A lysine on the target's helix stood at the center of this site, offering a charged tip for salt bridges and a hydrocarbon stem for packing. The target was a HicB family antitoxin of a type II toxin-antitoxin system, from an unclassified Nitrospira, and the binder was an antibody Fv. All structures and binding effects were computed, not measured.

Target: MNIMTLGNVQAQIVFDQDAELFRGEILGLTGSADCYGKTVDALKREFKKSLQIYLDECTRRAIAPYQ

Starting Fv: VH: QVQLPESGPRLVKPSETLSLTCSVSGESVSNEDYYWTWIRQHPGKGLEWIGNIDYEEFIIYSPSLKTRLTISIDTSKNQFYLRLNSATAADTAVYYCARLREGDDEDPDKNSGVDVWGQGTTVTVSS VL: DIVMTQSPLSLPVTPGEPASISCRSSQSLLHSNGKNYLDWYLQKPGQSPQLLIYLGSNRFSGVPDRFSGSGSGTYFTLKISRVEAEDVGVYYCMQRRVFPYTFGQGTKVEIK

This is the structural model for those sequences.
């Protein structure tokens, strides 16, 4: 099982052979967020973006973002 | 030019933690073009990728080591690190730190792979 | 995991003659972006590995033009047009198409 992290946040990486994409499912969230990228660099950018969107929404709603 | 010397204890007892430091010179670990990589070479066997880290602490771990593995970075010291808990004889290897150039730029020269390697340090997990 | 299989595992050579090493992957390394995520490395005796060829066929800076890489998908070849004594060592292919990144088992090139 492939894992990437950004700071303290982990995501599980799965390669979707049919779509030829990396899919990241961000772990340890009270909600859910995922990201997709055709390359490692794209996956990193999308991970950052998806995490930031999720955190901003949690702040707006006064929700604790992590389990 | 760019140099990546590895340092740390050469002998580790079973069940203890293997800890290594890569000290980068001639290049900043904060350069966004690069990932910083650990690779090991077991005696009589080939090369094994361990994981990558970049200056923003984006890390990808080898799944075979993930439960015991921590990679970290200190941009102020221009260093990155490997910690492998619960060492066993199977962890005896030459450990390399290295620079990985990987991106989605159309220019292939910006996607050259592992283009700088340290000299390697042998770690023996004895007995 | 993508299994990388090199052939031959041992390659005795005579200086001045050509040499060829193959690398087969258990899955395609050709990405929809048109690139083959396959690199070649040489580890000379007592040294760290050094990059030779990246993305299937691109020669890294400072690598002599007697080295060339070719192939696509699941089958790749490294060729040395005229082997020199300094070319001895172990050659590895590496895929970085999917995680975990994996290496071939190595091909030891040595003088006959």
């Amino acid at each position: 099982m492939n894992i990437m992290t950004l700071g303290n946040v982990q995501a599980q990486i799965v390669f979707d052979q049919d779509a030829e994409l990396f899919r990241g499912e961000i772990l340890g969230l009270t909600g859910s967020a995922d990201c997709y990228g055709k390359t490692v660099d794209a996956l990193k950018r999308e991970f950052k973006k998806s995490l930031q969107i999720y955190l901003d929404e949690c702040t707006r709603r006064a929700i604790a973002p992590y389990q | 030019q760019v140099q990546l010397p590895e340092s740390g204890p050469r002998l580790v007892k079973p069940s203890e933690t293997l800890s290594l430091t890569c000290s980068v010179s001639g290049e900043s670990v904060s350069n966004e073009d690069y990932y910083w990589t650990w690779i090991r070479q077991h005696p009589g066997k080939g090369l094994e990728w361990i994981g990558n880290i970049d200056y923003e602490e984006f890390i990808i771990y080898s799944p075979s080591l993930k439960t015991r593995l921590t990679i970290s970075i200190d941009t102020s010291k221009n260093q990155f690190y490997l910690r492998l808990n619960s060492a066993t004889a199977a962890d005896t290897a030459v450990y390399y730190c290295a620079r990985l150039r990987e991106g989605d730029d159309e220019d292939p020269d910006k996607n050259s792979g592992v283009d700088v390697w340290g000299q390697g340090t042998t770690v023996t997990v004895s007995s | 995991d993508i299994v990388m299989t090199q052939s031959p595992l041992s390659l005795p050579v005579t200086p001045g003659e050509p040499a060829s090493i193959s690398c087969r992957s258990s899955q395609s390394l050709l990405h929809s972006n048109g690139k083959n995520y396959l690199d070649w490395y040489l580890q000379k005796p007592g040294q760290s590995p050094q990059l030779l060829i990246y993305l299937g066929s691109n020669r890294f800076s400072g690598v002599p033009d007697r080295f060339s890489g070719s192939g696509s998908g699941t089958y790749f070849t490294l060729k040395i047009s005229r082997v020199e004594a300094e070319d001895v060592g172990v050659y590895y292919c590496m895929q970085r198409r999917v995680f975990p990144y994996t290496f071939g088992q190595g091909t030891k090139v040595e003088i006959k």

Numbering ran sequentially along each chain, making that lysine Lys44. Initially, VH Asp54 and Glu56 paired with its charge, while VH Phe58 lay against it. The CDR-H2 backbone hydrogen-bonded to target Ile3, Thr5 and Gly7, and VL Phe99 covered a hydrophobic patch.

## Design 1

VH Y35Q and VL H31D probably left the binder holding the target less tightly in the prediction. VH Tyr35 had hydrogen-bonded to target Asp41, and VL His31 to the backbone of target Lys38. The variant could not be placed reliably, so neither swap could be blamed. The starting Fv remained the running best.

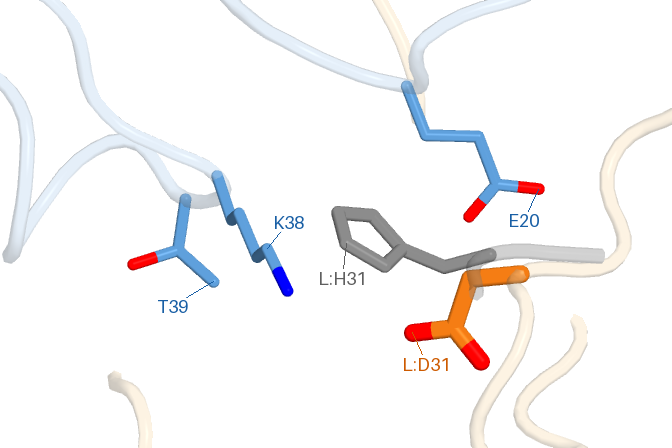
VL H31D, with the old side chain gray, the new one orange, and target Glu20, Lys38 and Thr39 blue. Throughout, dashed lines are the polar contacts of just the one model drawn; the discussion ignores those that don't recur across predictions.

## Design 2

There was reason to expect that VH I60V with VL F99L made binding stronger. VH Ile60 had packed against target Met4 and Ile13, which valine only grazed. VL Leu99 gave up target Ile13 but kept Asn2, Phe22 and Val40. Target Val40 also exchanged VH Glu102 for VH Phe58 as a partner, so the smaller side chains may have let the interface settle differently. Both swaps were kept.

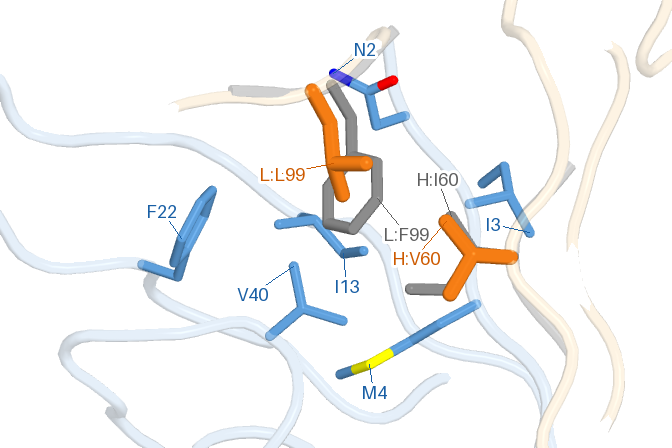
VL F99L and VH I60V beside target Asn2, Ile3, Met4, Ile13, Phe22 and Val40.

## Design 3

Predicted binding after VH F58L and VL L99P was much weaker. VH Leu58 reached target Lys44, Phe47 and Lys48 but lost Met4 and Val40, suggesting that a ring better spanned strand and helix. VL Pro99 kept the backbone bond to target Asn2 without the packing, and the salt bridges to target Lys44 disappeared. The running best stood.

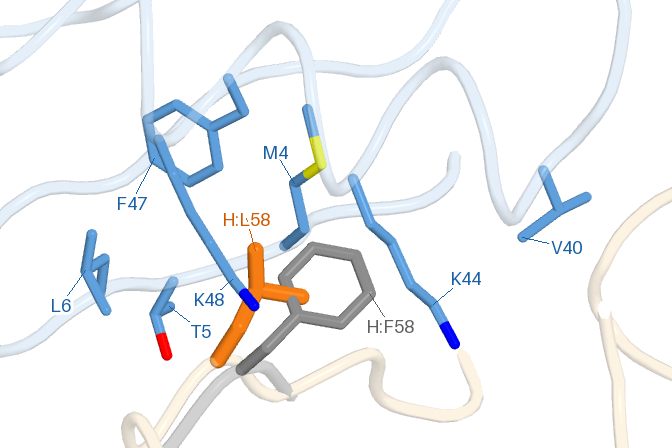
VH F58L among target Met4, Val40, Lys44, Phe47 and Lys48.

## Design 4

The computed guess was that VH V114T with VL H31D strengthened binding. Neither residue at VH 114, in CDR-H3, steadily touched the target. VL Asp31 lost histidine's hold on target Lys38 and merely brushed Glu20, so the contacts did not explain the gain. Both swaps were carried forward, casting some suspicion on VH Y35Q in design 1.

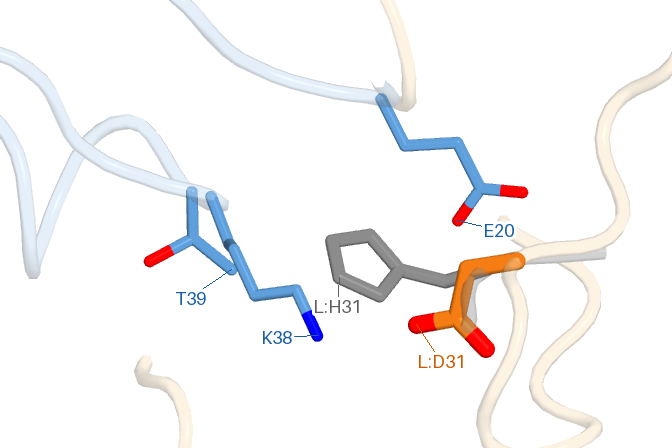
VL H31D near target Glu20, Lys38 and Thr39.

## Design 5

With VL L99F and P100A introduced, predicted affinity fell sharply. VL Phe99 regained target Ile13 but lost the backbone bond to Asn2, while VH Phe58 left target Val40. VL position 100 hardly met the target either way, but proline restricts the backbone and may have held CDR-L3 in shape. Neither swap was kept.

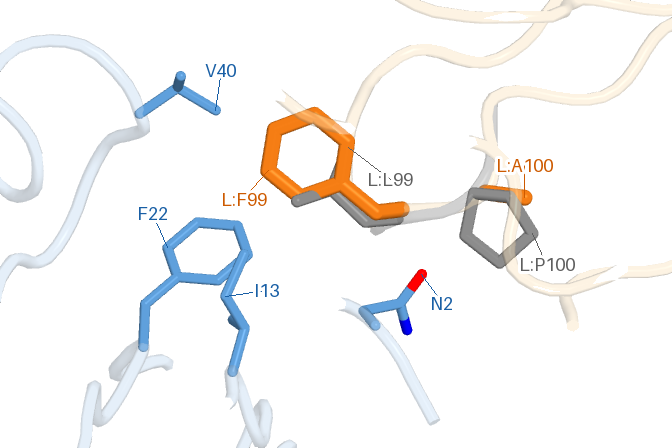
VL L99F and P100A beside target Asn2, Ile13, Phe22 and Val40.

## Design 6

For VH F58W, VH G103T and VL L99F, the modelled binding verdict was favorable. VH Trp58 laid a larger ring against the same target residues, Met4, Val40, Lys44 and Phe47. VH Thr103, like glycine, only skimmed target Asp41. VL Phe99 added target Ile13, this time keeping the Asn2 backbone bond. Fuller hydrophobic burial plausibly outweighed losses such as VH Glu56's salt bridge to target Lys44. All three swaps entered the running best.

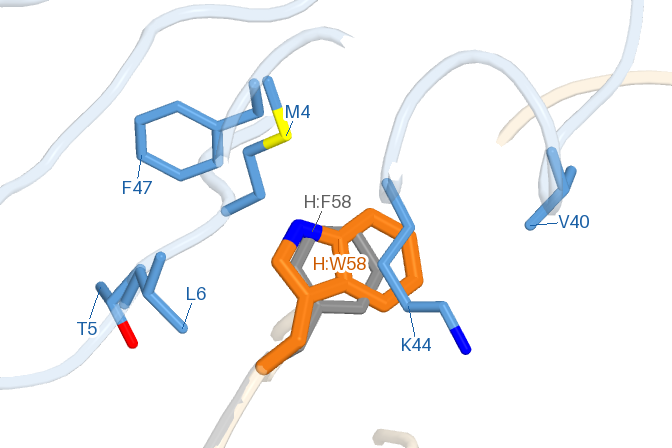
VH F58W among target Met4, Val40, Lys44 and Phe47.

## Design 7

VH Y35D and V60P probably left the modelled binder gripping far less tightly, and were dropped. No dependable complex emerged. VH Tyr35 had hydrogen-bonded to target Asp41 and Lys44, and aspartate might have repelled the former. Proline at VH 60 could also have distorted the backbone pairing on either side of it.

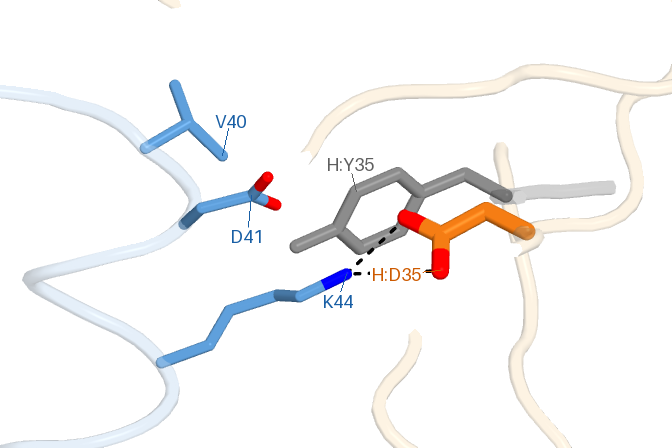
VH Y35D near target Val40, Asp41 and Lys44.

## Design 8

There was reason to expect that VH I59F with VL F99R made binding much weaker. VH Ile59 had bonded to target Thr5 through its backbone, while VL Phe99 had covered target Ile13, Phe22 and Val40. The new arrangement was uncertain, but burying arginine's charge on that patch would likely be costly. The running best was unchanged.

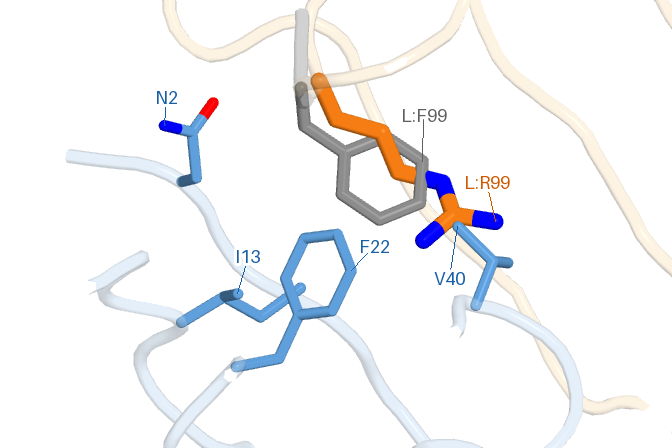
VL F99R, overlaid on the earlier design's pose, with target Asn2, Ile13, Phe22 and Val40.

## Design 9

Computed binding after VH W58F and VL Y37V was far weaker. The smaller ring at VH 58 lost target Val40, and VL Val37 lost tyrosine's faint touch on target Thr39. VH Tyr35 also released target Lys44. VH Glu56 recovered its salt bridge there, apparently too little compensation. Both swaps were discarded.

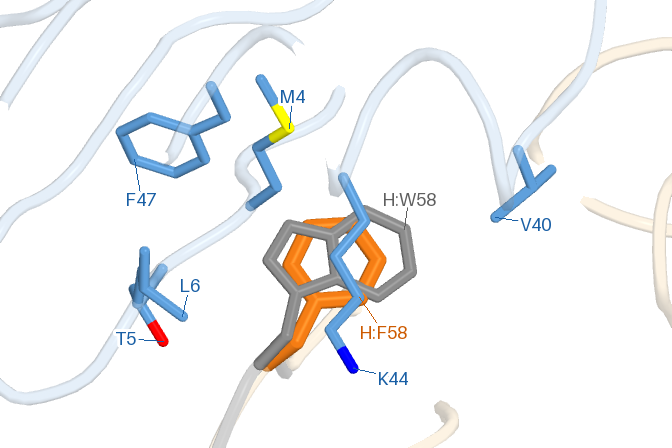
VH W58F among target Met4, Val40, Lys44 and Phe47.

## Design 10

With VH D54E, W58F and D104Y introduced, expected affinity fell steeply, and the running best stayed. VH Asp54 had formed a salt bridge with target Lys44, and VH Asp104 with target Arg45. Lengthening one acid, removing the other and shrinking the ring may all have hurt, but no trustworthy structure was available to check.

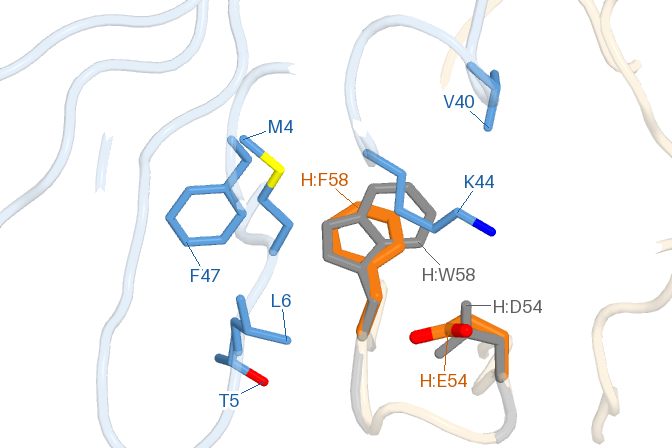
VH W58F and D54E, overlaid on the earlier design's pose, with target Met4, Val40, Lys44 and Phe47.

## Design 11

For VH V60I and VL F99L, the predicted binding verdict was strongly unfavorable, and neither was retained. VL Leu99 kept phenylalanine's partners, and VH 60 still touched the target only lightly. VH Glu102 left target Val40 and VL Ser32 lost a hydrogen bond to target Glu20, but the contacts explained little of so large a drop. Since VL F99L had accompanied a gain in design 2, the comparison hinted that valine suited VH 60 better.

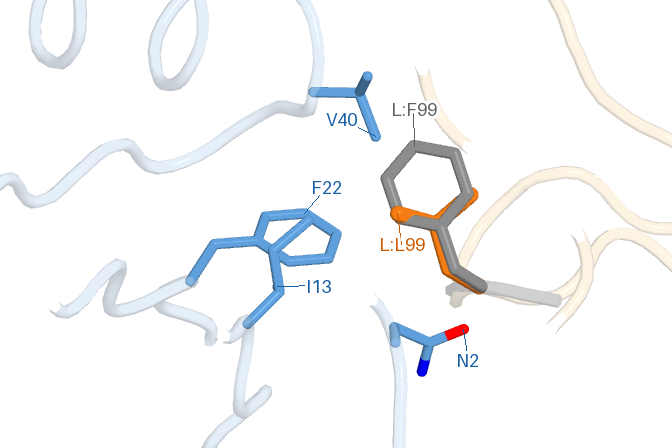
VL F99L beside target Asn2, Ile13, Phe22 and Val40.

## Design 12

VH N111G and VL S57T probably left the binder holding more tightly, as modelled. Neither position made lasting target contact before or after. Elsewhere, VH Trp58 gained target Leu43, and VH Glu56 re-engaged target Lys44 as VH Tyr35 let go of it. An indirect effect on loop shape seemed plausible, perhaps through glycine's flexibility in CDR-H3. Both swaps joined the running best.

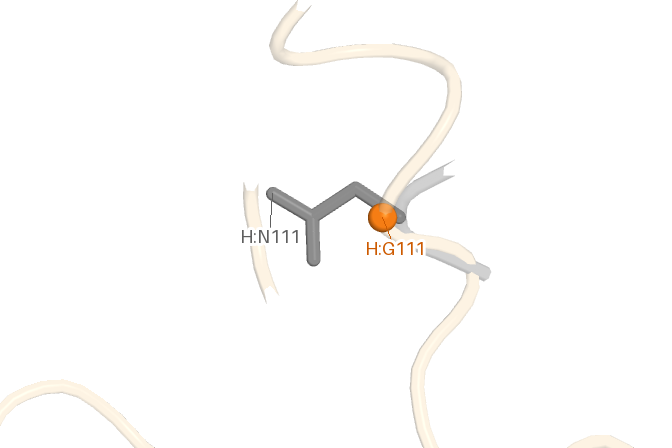
VH N111G, with no target residue near enough to draw.

## Design 13

There was reason to expect that VH V60R with VL Y101F made binding far weaker. VH Val60 had sat at the edge of target Ile3, Met4 and Ile13, an unlikely home for a long, charged side chain. VL 101, which had grazed target Val40, lost its hydroxyl. Without a credible placement the cause stayed uncertain, and both swaps were rejected.

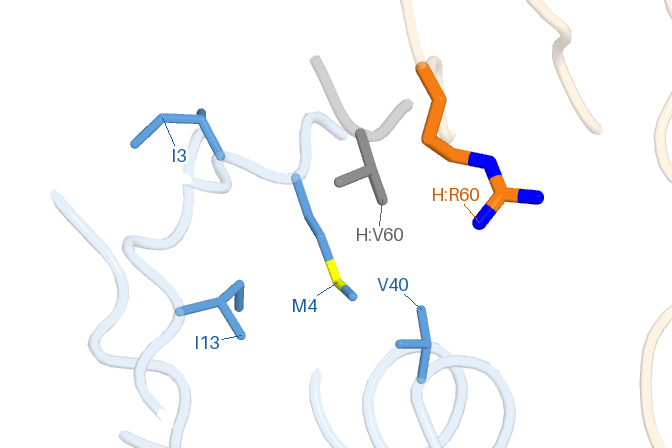
VH V60R near target Ile3, Met4, Ile13 and Val40.

## Design 14

Predicted binding after VH D105Y and VL Q27Y was much weaker. VH Asp105 had made a hydrogen bond to target Thr39 and a salt bridge to Arg45, whereas tyrosine only leaned on Thr39. VL Tyr27 traded glutamine's hydrogen bond to target Gln17 for one to its backbone, adding packing there and on target Phe15. The extra packing apparently could not replace the charge pair, and the running best held.

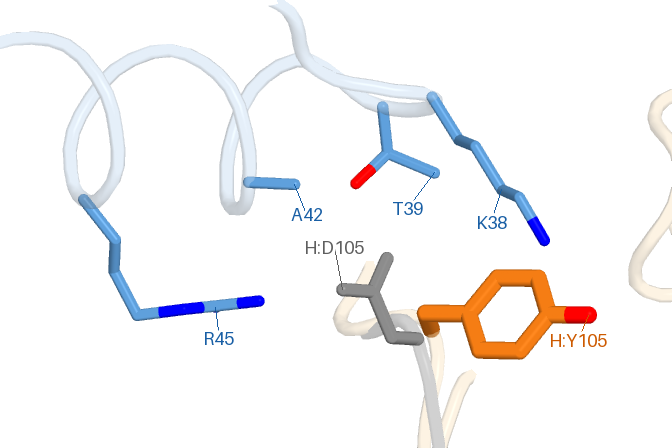
VH D105Y beside target Lys38, Thr39, Ala42 and Arg45.

## Design 15

The computed guess was that VH W58F with VH D105W weakened binding. VH Phe58 lost target Leu6, Val40 and Leu43. VH Trp105 rested on target Lys38 and Thr39 but gave up aspartate's hydrogen bond and salt bridge. Either loss could have mattered, and neither swap was kept.

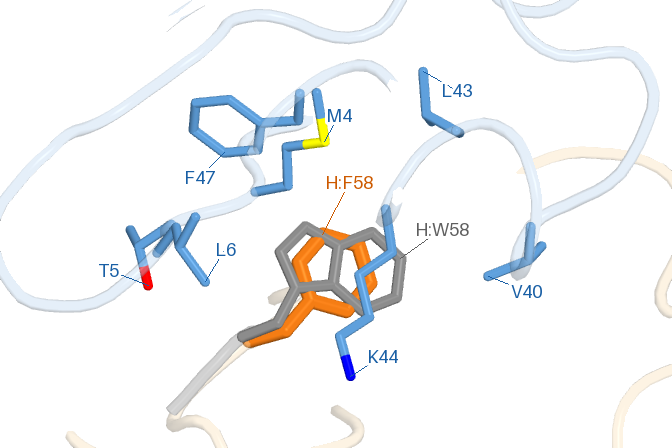
VH W58F among target Met4, Leu6, Val40, Leu43, Lys44 and Phe47.

## The resulting Fv

Design 12 was the overall best, with a confidently modelled interface and far better predicted binding than the start. It carried VH F58W, I60V, G103T, N111G and V114T, plus VL H31D and S57T.

Final Fv: VH: QVQLPESGPRLVKPSETLSLTCSVSGESVSNEDYYWTWIRQHPGKGLEWIGNIDYEEWIVYSPSLKTRLTISIDTSKNQFYLRLNSATAADTAVYYCARLRETDDEDPDKGSGTDVWGQGTTVTVSS VL: DIVMTQSPLSLPVTPGEPASISCRSSQSLLDSNGKNYLDWYLQKPGQSPQLLIYLGTNRFSGVPDRFSGSGSGTYFTLKISRVEAEDVGVYYCMQRRVFPYTFGQGTKVEIK

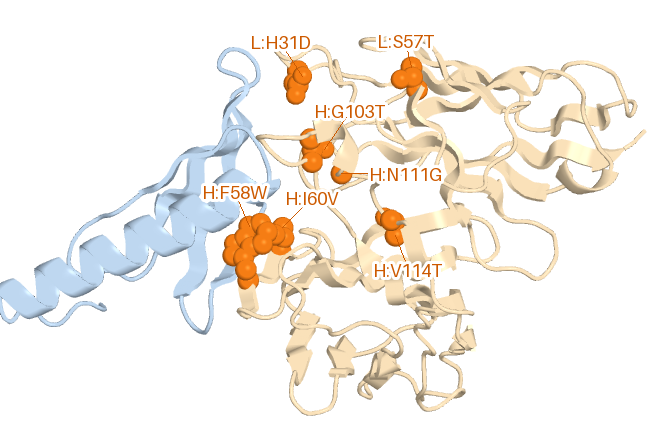
The final complex, with the target pale blue, the binder pale orange and side chains that differ from the start as orange spheres.

## What the target wanted

Because swaps always came in groups, single-position preferences remained inferences. The predictions favored a large aromatic at VH 58, preferably tryptophan, reaching from target Met4 to Val40, Lys44 and Phe47. They favored a small hydrophobic valine at VH 60, within a CDR-H2 backbone paired to the target's strand. At VL 99, phenylalanine or, depending on context, leucine covered target Phe22 and Val40, with VL Pro100 alongside.

Around this core, the favored designs kept acids at VH 54, 56 and 105 facing target Lys44, Lys48 and Arg45, and VH Tyr35 bonded to target Asp41. The predictions disfavored designs that put arginine or proline at VH 60 or VL 99, shrank VH 58, replaced VH Tyr35, or traded the acids at VH 104 and 105 for aromatics.